Shaping a nanobody for a NifB/NifX-related protein

How does a binder grip a surface where glycines and exposed backbone lie between acidic and amide side chains? It must supply polar partners while finding somewhere to bury its own nonpolar groups. That is the problem posed by this patch of helices and loops on a bacterial nitrogenase molybdenum-iron cofactor biosynthesis protein of the NifB/NifX-related family.

Target: MKIAIPLVHGKLSQHFGHCEEFVLLEIGADNKSIAGKSLHQPPAHEPGVLPRWLGELGADVIIAGGMGRRAQDLFTDNGIKVVVGAAAEAPEKLVTDYLQNTLVVGENYCDH

Starting nanobody: EVQLVESGGGLVQAGGSLRLSCVASGITISGYRMAWYRQPPGNERDWVATIFKSKTFYADSVKGRFTVSRDNAKNTLYLQMNSLEPEDTATYYCWDNQNMIWGQGTLVTVSS

All structures and outcomes here are computed, with each change judged from a model of the interface and nothing measured. Numbering runs sequentially along each chain, not by an antibody scheme. Replacements are always in the nanobody, and each round is compared with the running best, initially the starting sequence.

What happens with Phe52 to Leu and Thr56 to Ser, both in CDR2? Phe52 rests against the target's Asn78 and Gly79, while Thr56 only grazes its Arg52.

Prediction: The pair is very damaging, and the model finds no reliable placement for the nanobody. Losing the ring is the likelier cause, given how little Thr56 touches, but the replacements are not separated.

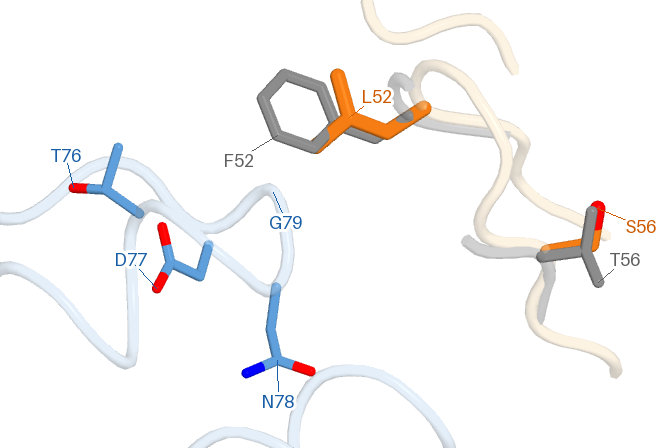
Phe52 to Leu and Thr56 to Ser near target Asn78 and Gly79, with old side chains gray, new ones orange and target residues blue. These views use one predicted model apiece and draw its polar contacts as dashes; the text goes by what most predictions agree on, which may be fewer bonds.

How does Met100 to Gln fare in CDR3? The methionine lies against the target's Met1 and Asn31, and its backbone hydrogen-bonds to Asn31.

Prediction: Computed binding goes down sharply. Glutamine keeps the backbone bond and the Met1 contact but loses the packing against Asn31. A polar amide probably fills this spot less well than a pliable, greasy thioether.

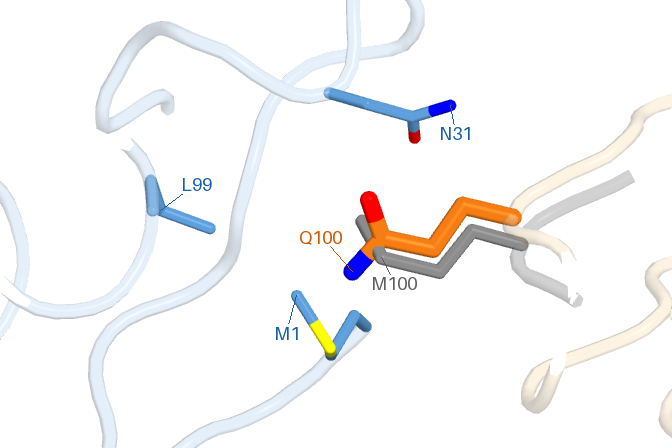
Met100 to Gln beside target Met1 and Asn31.

What about Lys55 to Gln with Phe57 to His in CDR2? Lys55 touches and hydrogen-bonds to the target's Asn78, and Phe57 covers its helix at Arg52, Gly55 and Glu56.

Prediction: The combination is computed to be unfavorable. Gln55 still touches Asn78 but bonds to the target's Asp77 backbone instead. His57 misses Arg52, and the nanobody's Trp47 loses Glu56. Thinner coverage of the helix may be responsible, though either replacement could contribute.

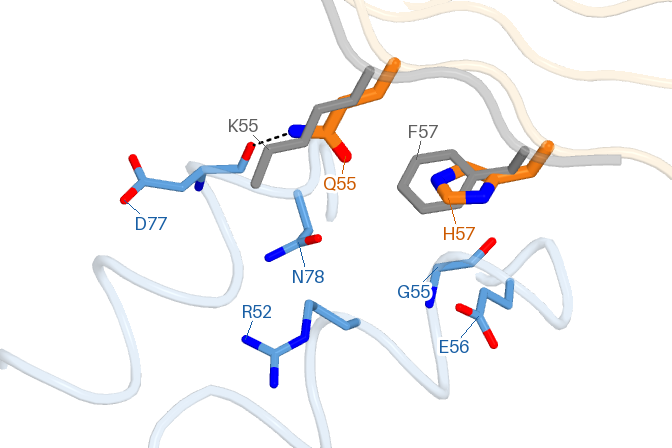
Lys55 to Gln and Phe57 to His with target Arg52, Gly55, Glu56, Asp77 and Asn78.

What follows from Phe52 to Thr together with Phe57 to Gln? These rings sit over the target's Gly79 and Gly55, respectively.

Prediction: The calculation strongly disfavors the pair and yields no dependable complex. Glycine leaves backbone open for a flat ring to lie against, and these polar side chains presumably make poor substitutes.

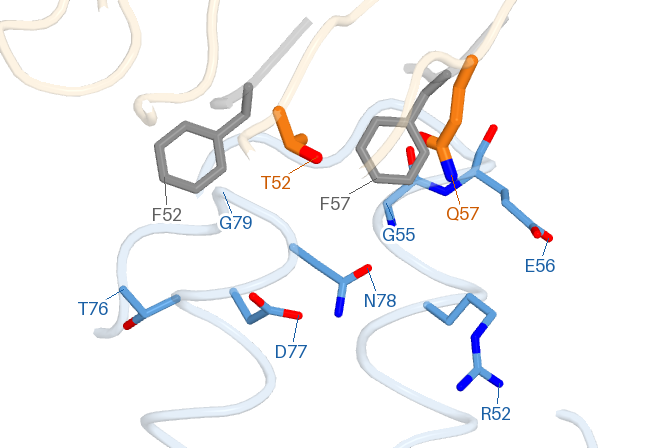
Phe52 to Thr and Phe57 to Gln near target Gly55, Glu56, Asn78 and Gly79.

And Lys55 to His alone? The lysine reaches the target's Asn78 through both packing and a hydrogen bond.

Prediction: Computed binding goes down. Histidine bonds to the target's Asp77 backbone but lets go of Asn78, perhaps because a short, stiff ring cannot follow the path of a flexible chain.

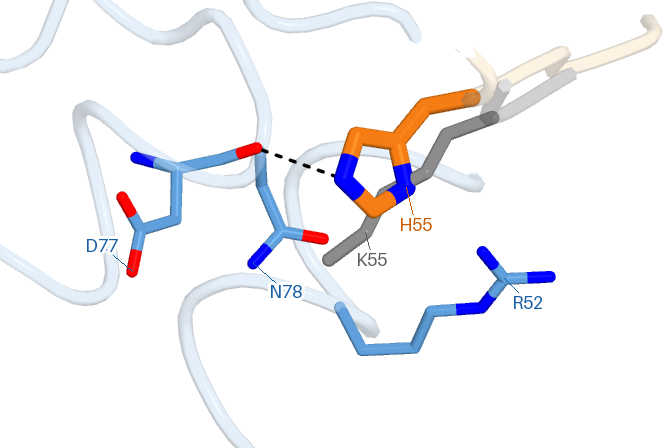
Lys55 to His near target Asp77 and Asn78.

How does Phe52 to Met play out? It exchanges the ring against the target's Asn78 and Gly79 for a flexible nonpolar chain.

Prediction: This is highly damaging, leaving the binding arrangement uncertain. Since nothing else changes, it suggests that the position needs phenylalanine's flat shape as well as its hydrophobicity.

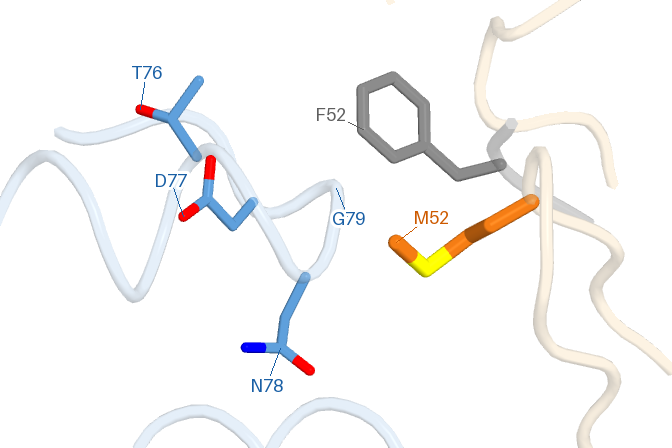
Phe52 to Met beside target Asn78 and Gly79.

What if Arg33 to His, in CDR1, accompanies Met100 to Gln? Arg33 forms a salt bridge with the target's Asp60, bonds to the backbone of Ala59 and Asn78, and touches Gly79. Met100 meets the target's Met1 and Asn31.

Prediction: The pair is strongly disfavored, with no convincing docking. Histidine lacks arginine's reach and dependable charge, but Gln100 is costly alone, so histidine's share is unknown.

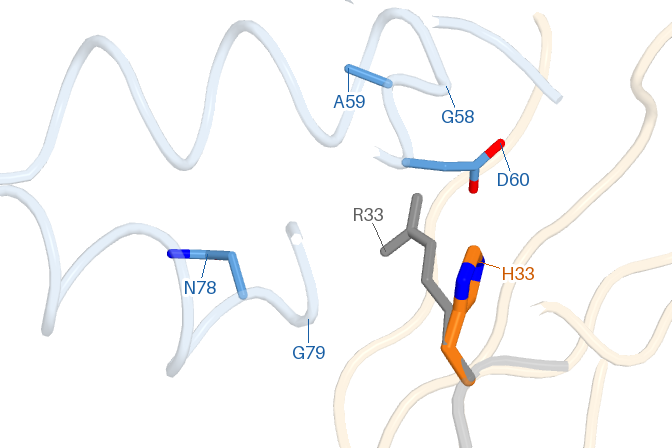
Arg33 to His near target Ala59, Asp60 and Gly79, overlaid on the earlier design's pose.

What comes of Arg33 to Lys with Asn97 to Ile? Both meet the target's Asp60, Arg33 through its salt bridge and Asn97, in CDR3, through packing.

Prediction: The pair is advantageous and becomes the running best. Lys33 retains the salt bridge and bonds to the target's Ala59 and Gly79 backbone, while Ile97 still touches Asp60. The nanobody's Trp95 loses the target's Met1. A compact ammonium group may suit this loop, although this round cannot divide the credit.

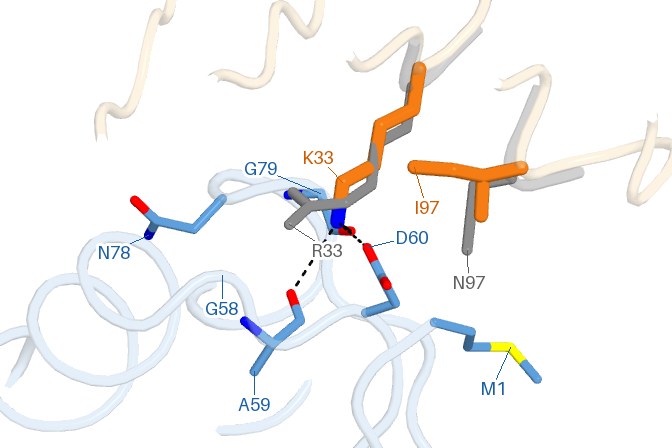
Arg33 to Lys and Asn97 to Ile around target Ala59, Asp60 and Gly79.

Where do Phe52 to Ile and Ile97 to Leu lead? Phe52 lies on the target's Asn78 and Gly79, and Ile97 against its Asp60.

Prediction: Computed binding falls steeply, and the model cannot settle on a complex. The earlier results at position 52 point to the missing ring, though Leu97 is not tested alone.

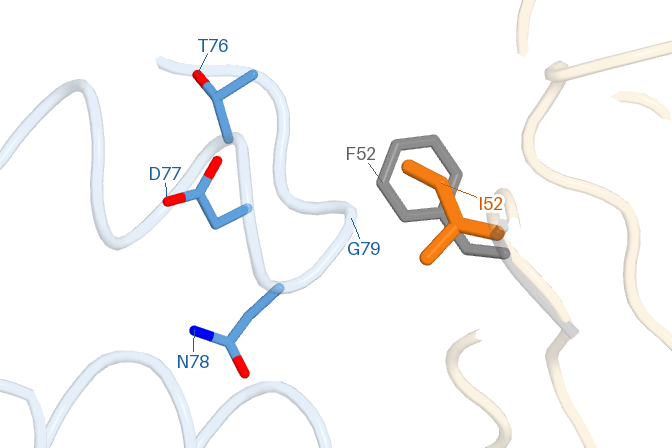
Phe52 to Ile near target Asn78 and Gly79.

What does Phe57 to Glu do? In the running best, this ring contacts the target's Gly55 and Glu56.

Prediction: It is computed to be very unfavorable, with no trustworthy bound arrangement. Glutamate removes the flat nonpolar face and would bring negative charge near the target's Glu56, both plausible penalties.

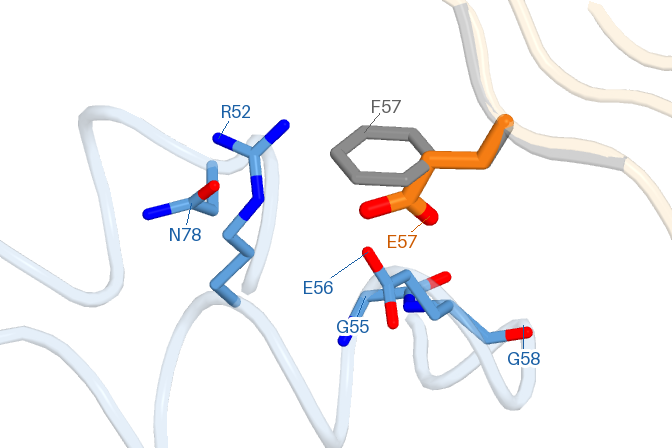
Phe57 to Glu near target Gly55 and Glu56, overlaid on the earlier design's pose.

What about Lys33 to Arg, with Ile97 still present? The lysine pairs with the target's Asp60 and bonds to its Ala59 and Gly79 backbone.

Prediction: The calculation disfavors the reversal, so lysine stays. Arginine keeps those interactions and adds a bond to the target's Asn78 backbone. However, the nanobody's Phe52 loses Asn78, Lys55 loses its Asp77 backbone bond, and Trp102 loses packing against Ala29. The bulkier head may unsettle the wider fit.

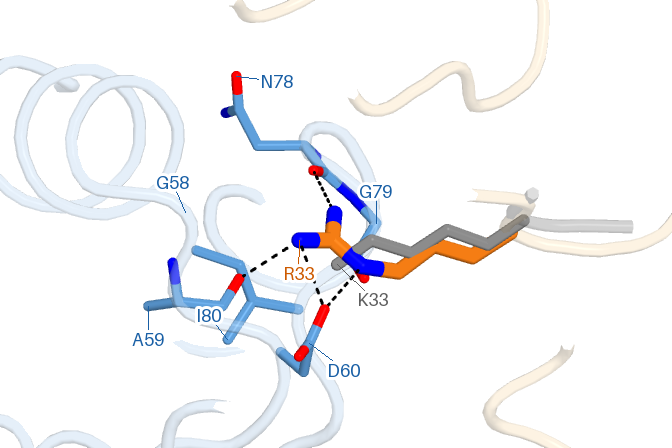
Lys33 to Arg among target Ala59, Asp60, Asn78 and Gly79.

How does Ile97 to Ser turn out? The isoleucine leans on the target's Asp60.

Prediction: Computed binding goes up, and Ser97 joins Lys33 in the running best. Serine makes no lasting target contact, but the nanobody's Trp95 now reaches Met1 and Asp60 while giving up Asn31. A small polar residue may leave room for the tryptophan and spare the carboxylate a greasy neighbor.

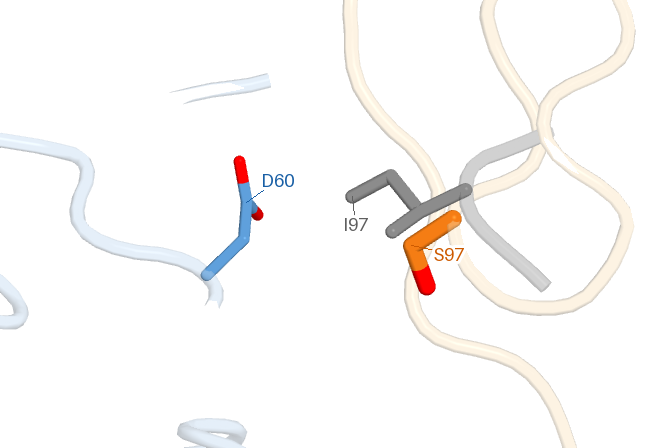
Ile97 to Ser near target Asp60.

What is the effect of Phe57 to Gln by itself? An uncharged amide replaces the ring over the target's Gly55 and Glu56.

Prediction: The replacement is severely damaging. Gln57 bonds to the target's Gly55 backbone, and the nanobody's Lys53 gains a salt bridge with Asp77. Yet Trp47 loses the target's Glu56 and Leu57, and Lys33 its Gly79 bond. New polar links apparently cannot make up for aromatic packing along this helix.

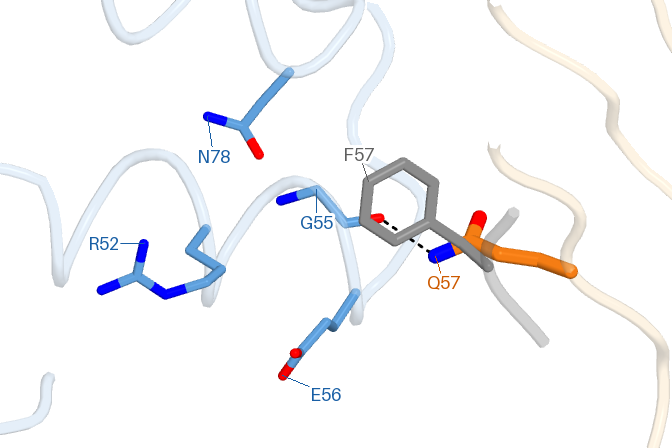
Phe57 to Gln beside target Gly55 and Glu56.

What happens with Ser30 to Gly in CDR1 and Asn99 to Arg in CDR3? Neither original residue consistently touches the target.

Prediction: The pair is tolerated, leaving computed binding about level, and is not carried forward. The new residues also stay clear of the target, which probably explains the indifference.

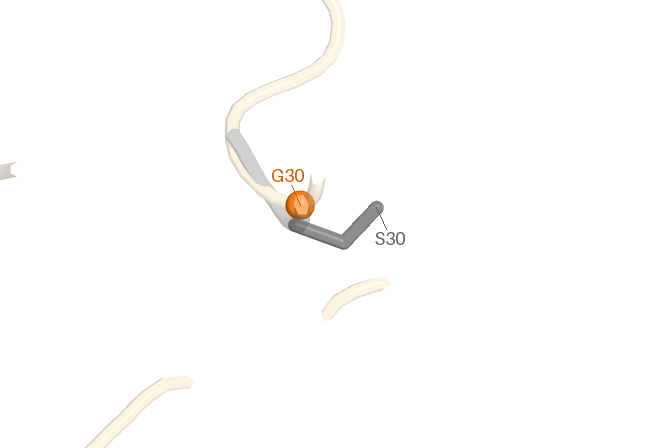
Ser30 to Gly, with no target residue close enough to draw.

How do Lys33 to His and Phe57 to Tyr fare together? Lys33 engages the target's Ala59, Asp60 and Gly79, while Phe57 covers its Gly55 and Glu56.

Prediction: They are strongly disfavored, and no clear binding mode emerges. Losing the salt bridge is a plausible cause, so tyrosine's own effect remains open.

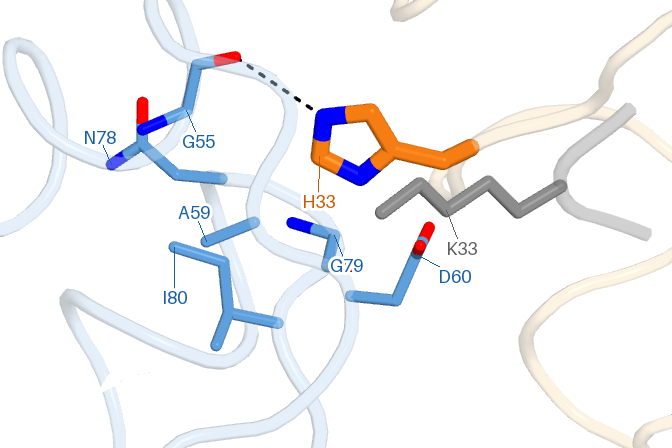
Lys33 to His near target Ala59, Asp60 and Gly79.

And Lys33 to Trp with Phe52 to Ile? Lys33 pairs with the target's Asp60, and Phe52 now spans its Asp77, Asn78 and Gly79.

Prediction: Computed binding drops heavily, and the model cannot place the nanobody reliably. The charge and the ring beside the target's Gly79 both change, and either loss might suffice.

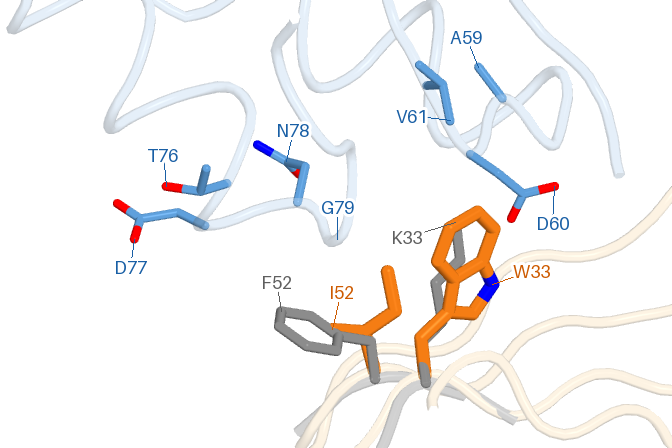
Lys33 to Trp and Phe52 to Ile near target Asp60, Asn78 and Gly79, overlaid on the earlier design's pose.

What does Tyr32 to Leu bring? This CDR1 tyrosine has no persistent contact with the target.

Prediction: The change is essentially neutral and is not kept. Leucine makes no steady contact either, so this position seems to lie outside the interface.

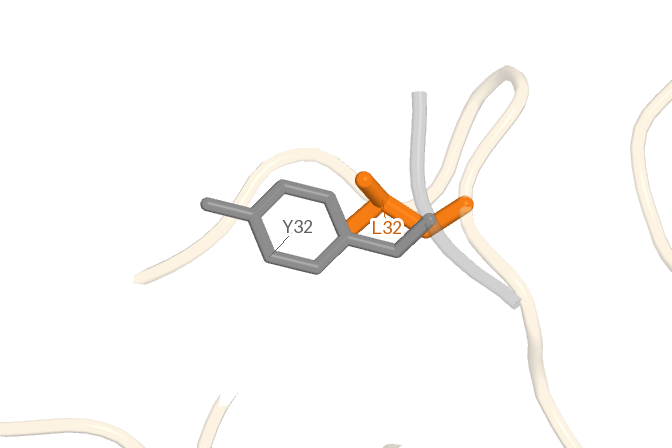
Tyr32 to Leu, with no target residue near enough to show.

What comes of Lys55 to Met? The lysine hydrogen-bonds to the target's Asn78 and to its Asp77 backbone.

Prediction: Methionine is tolerated without a clear gain, so lysine remains. Met55 trades those bonds for packing against Asn78, and the nanobody's Phe52 loses Asp77. Alongside the histidine result, this suggests that reaching Asn78 matters more than carrying a charge.

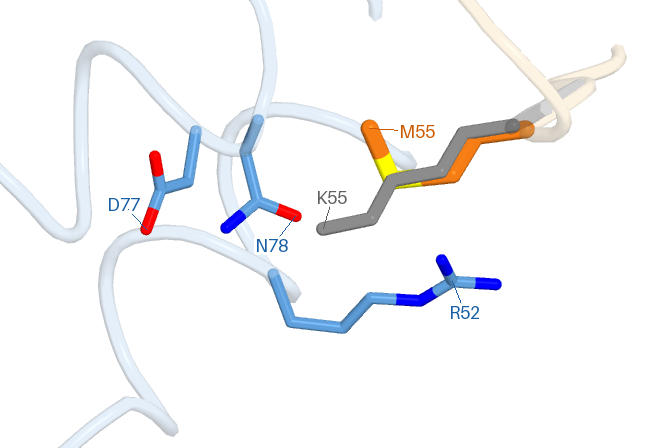
Lys55 to Met near target Asp77 and Asn78.

The best design overall comes from round 12 and carries Arg33 to Lys and Asn97 to Ser. Its interface is confidently modelled, and it is predicted to bind better than the start.

Final nanobody: EVQLVESGGGLVQAGGSLRLSCVASGITISGYKMAWYRQPPGNERDWVATIFKSKTFYADSVKGRFTVSRDNAKNTLYLQMNSLEPEDTATYYCWDSQNMIWGQGTLVTVSS

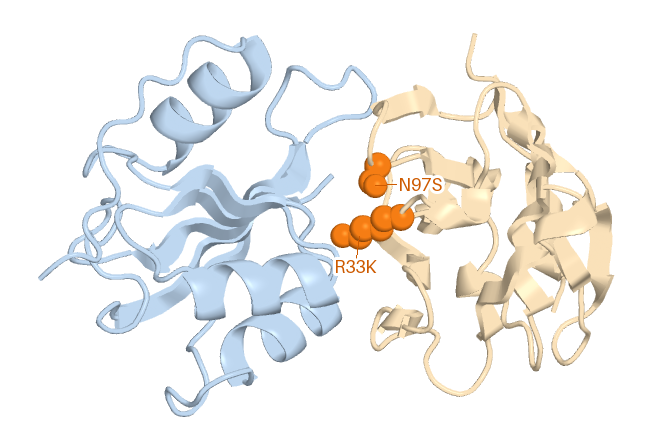
The final complex, with the target pale blue, the nanobody pale orange and side chains that differ from the start as orange spheres.

For this target, the predictions favor phenylalanine at nanobody positions 52 and 57, lying over the target's Gly79 and Gly55. They favor lysine over arginine at 33 to meet Asp60 and the nearby backbone, serine over isoleucine at 97, and methionine at 100 against Met1 and Asn31. Position 55 seems to need a long, flexible chain that reaches Asn78. The nanobody's Tyr37, Arg45, Trp47, Trp95 and Trp102 complete the modelled interface, though none is varied, while the replacements at 30, 32 and 99 make little difference.

The calculations argue against giving up the ring at 52, placing glutamine or glutamate at 57, and using histidine at 55 or glutamine at 100. Losing the positive charge at 33 also looks risky, although it is only tried alongside other replacements.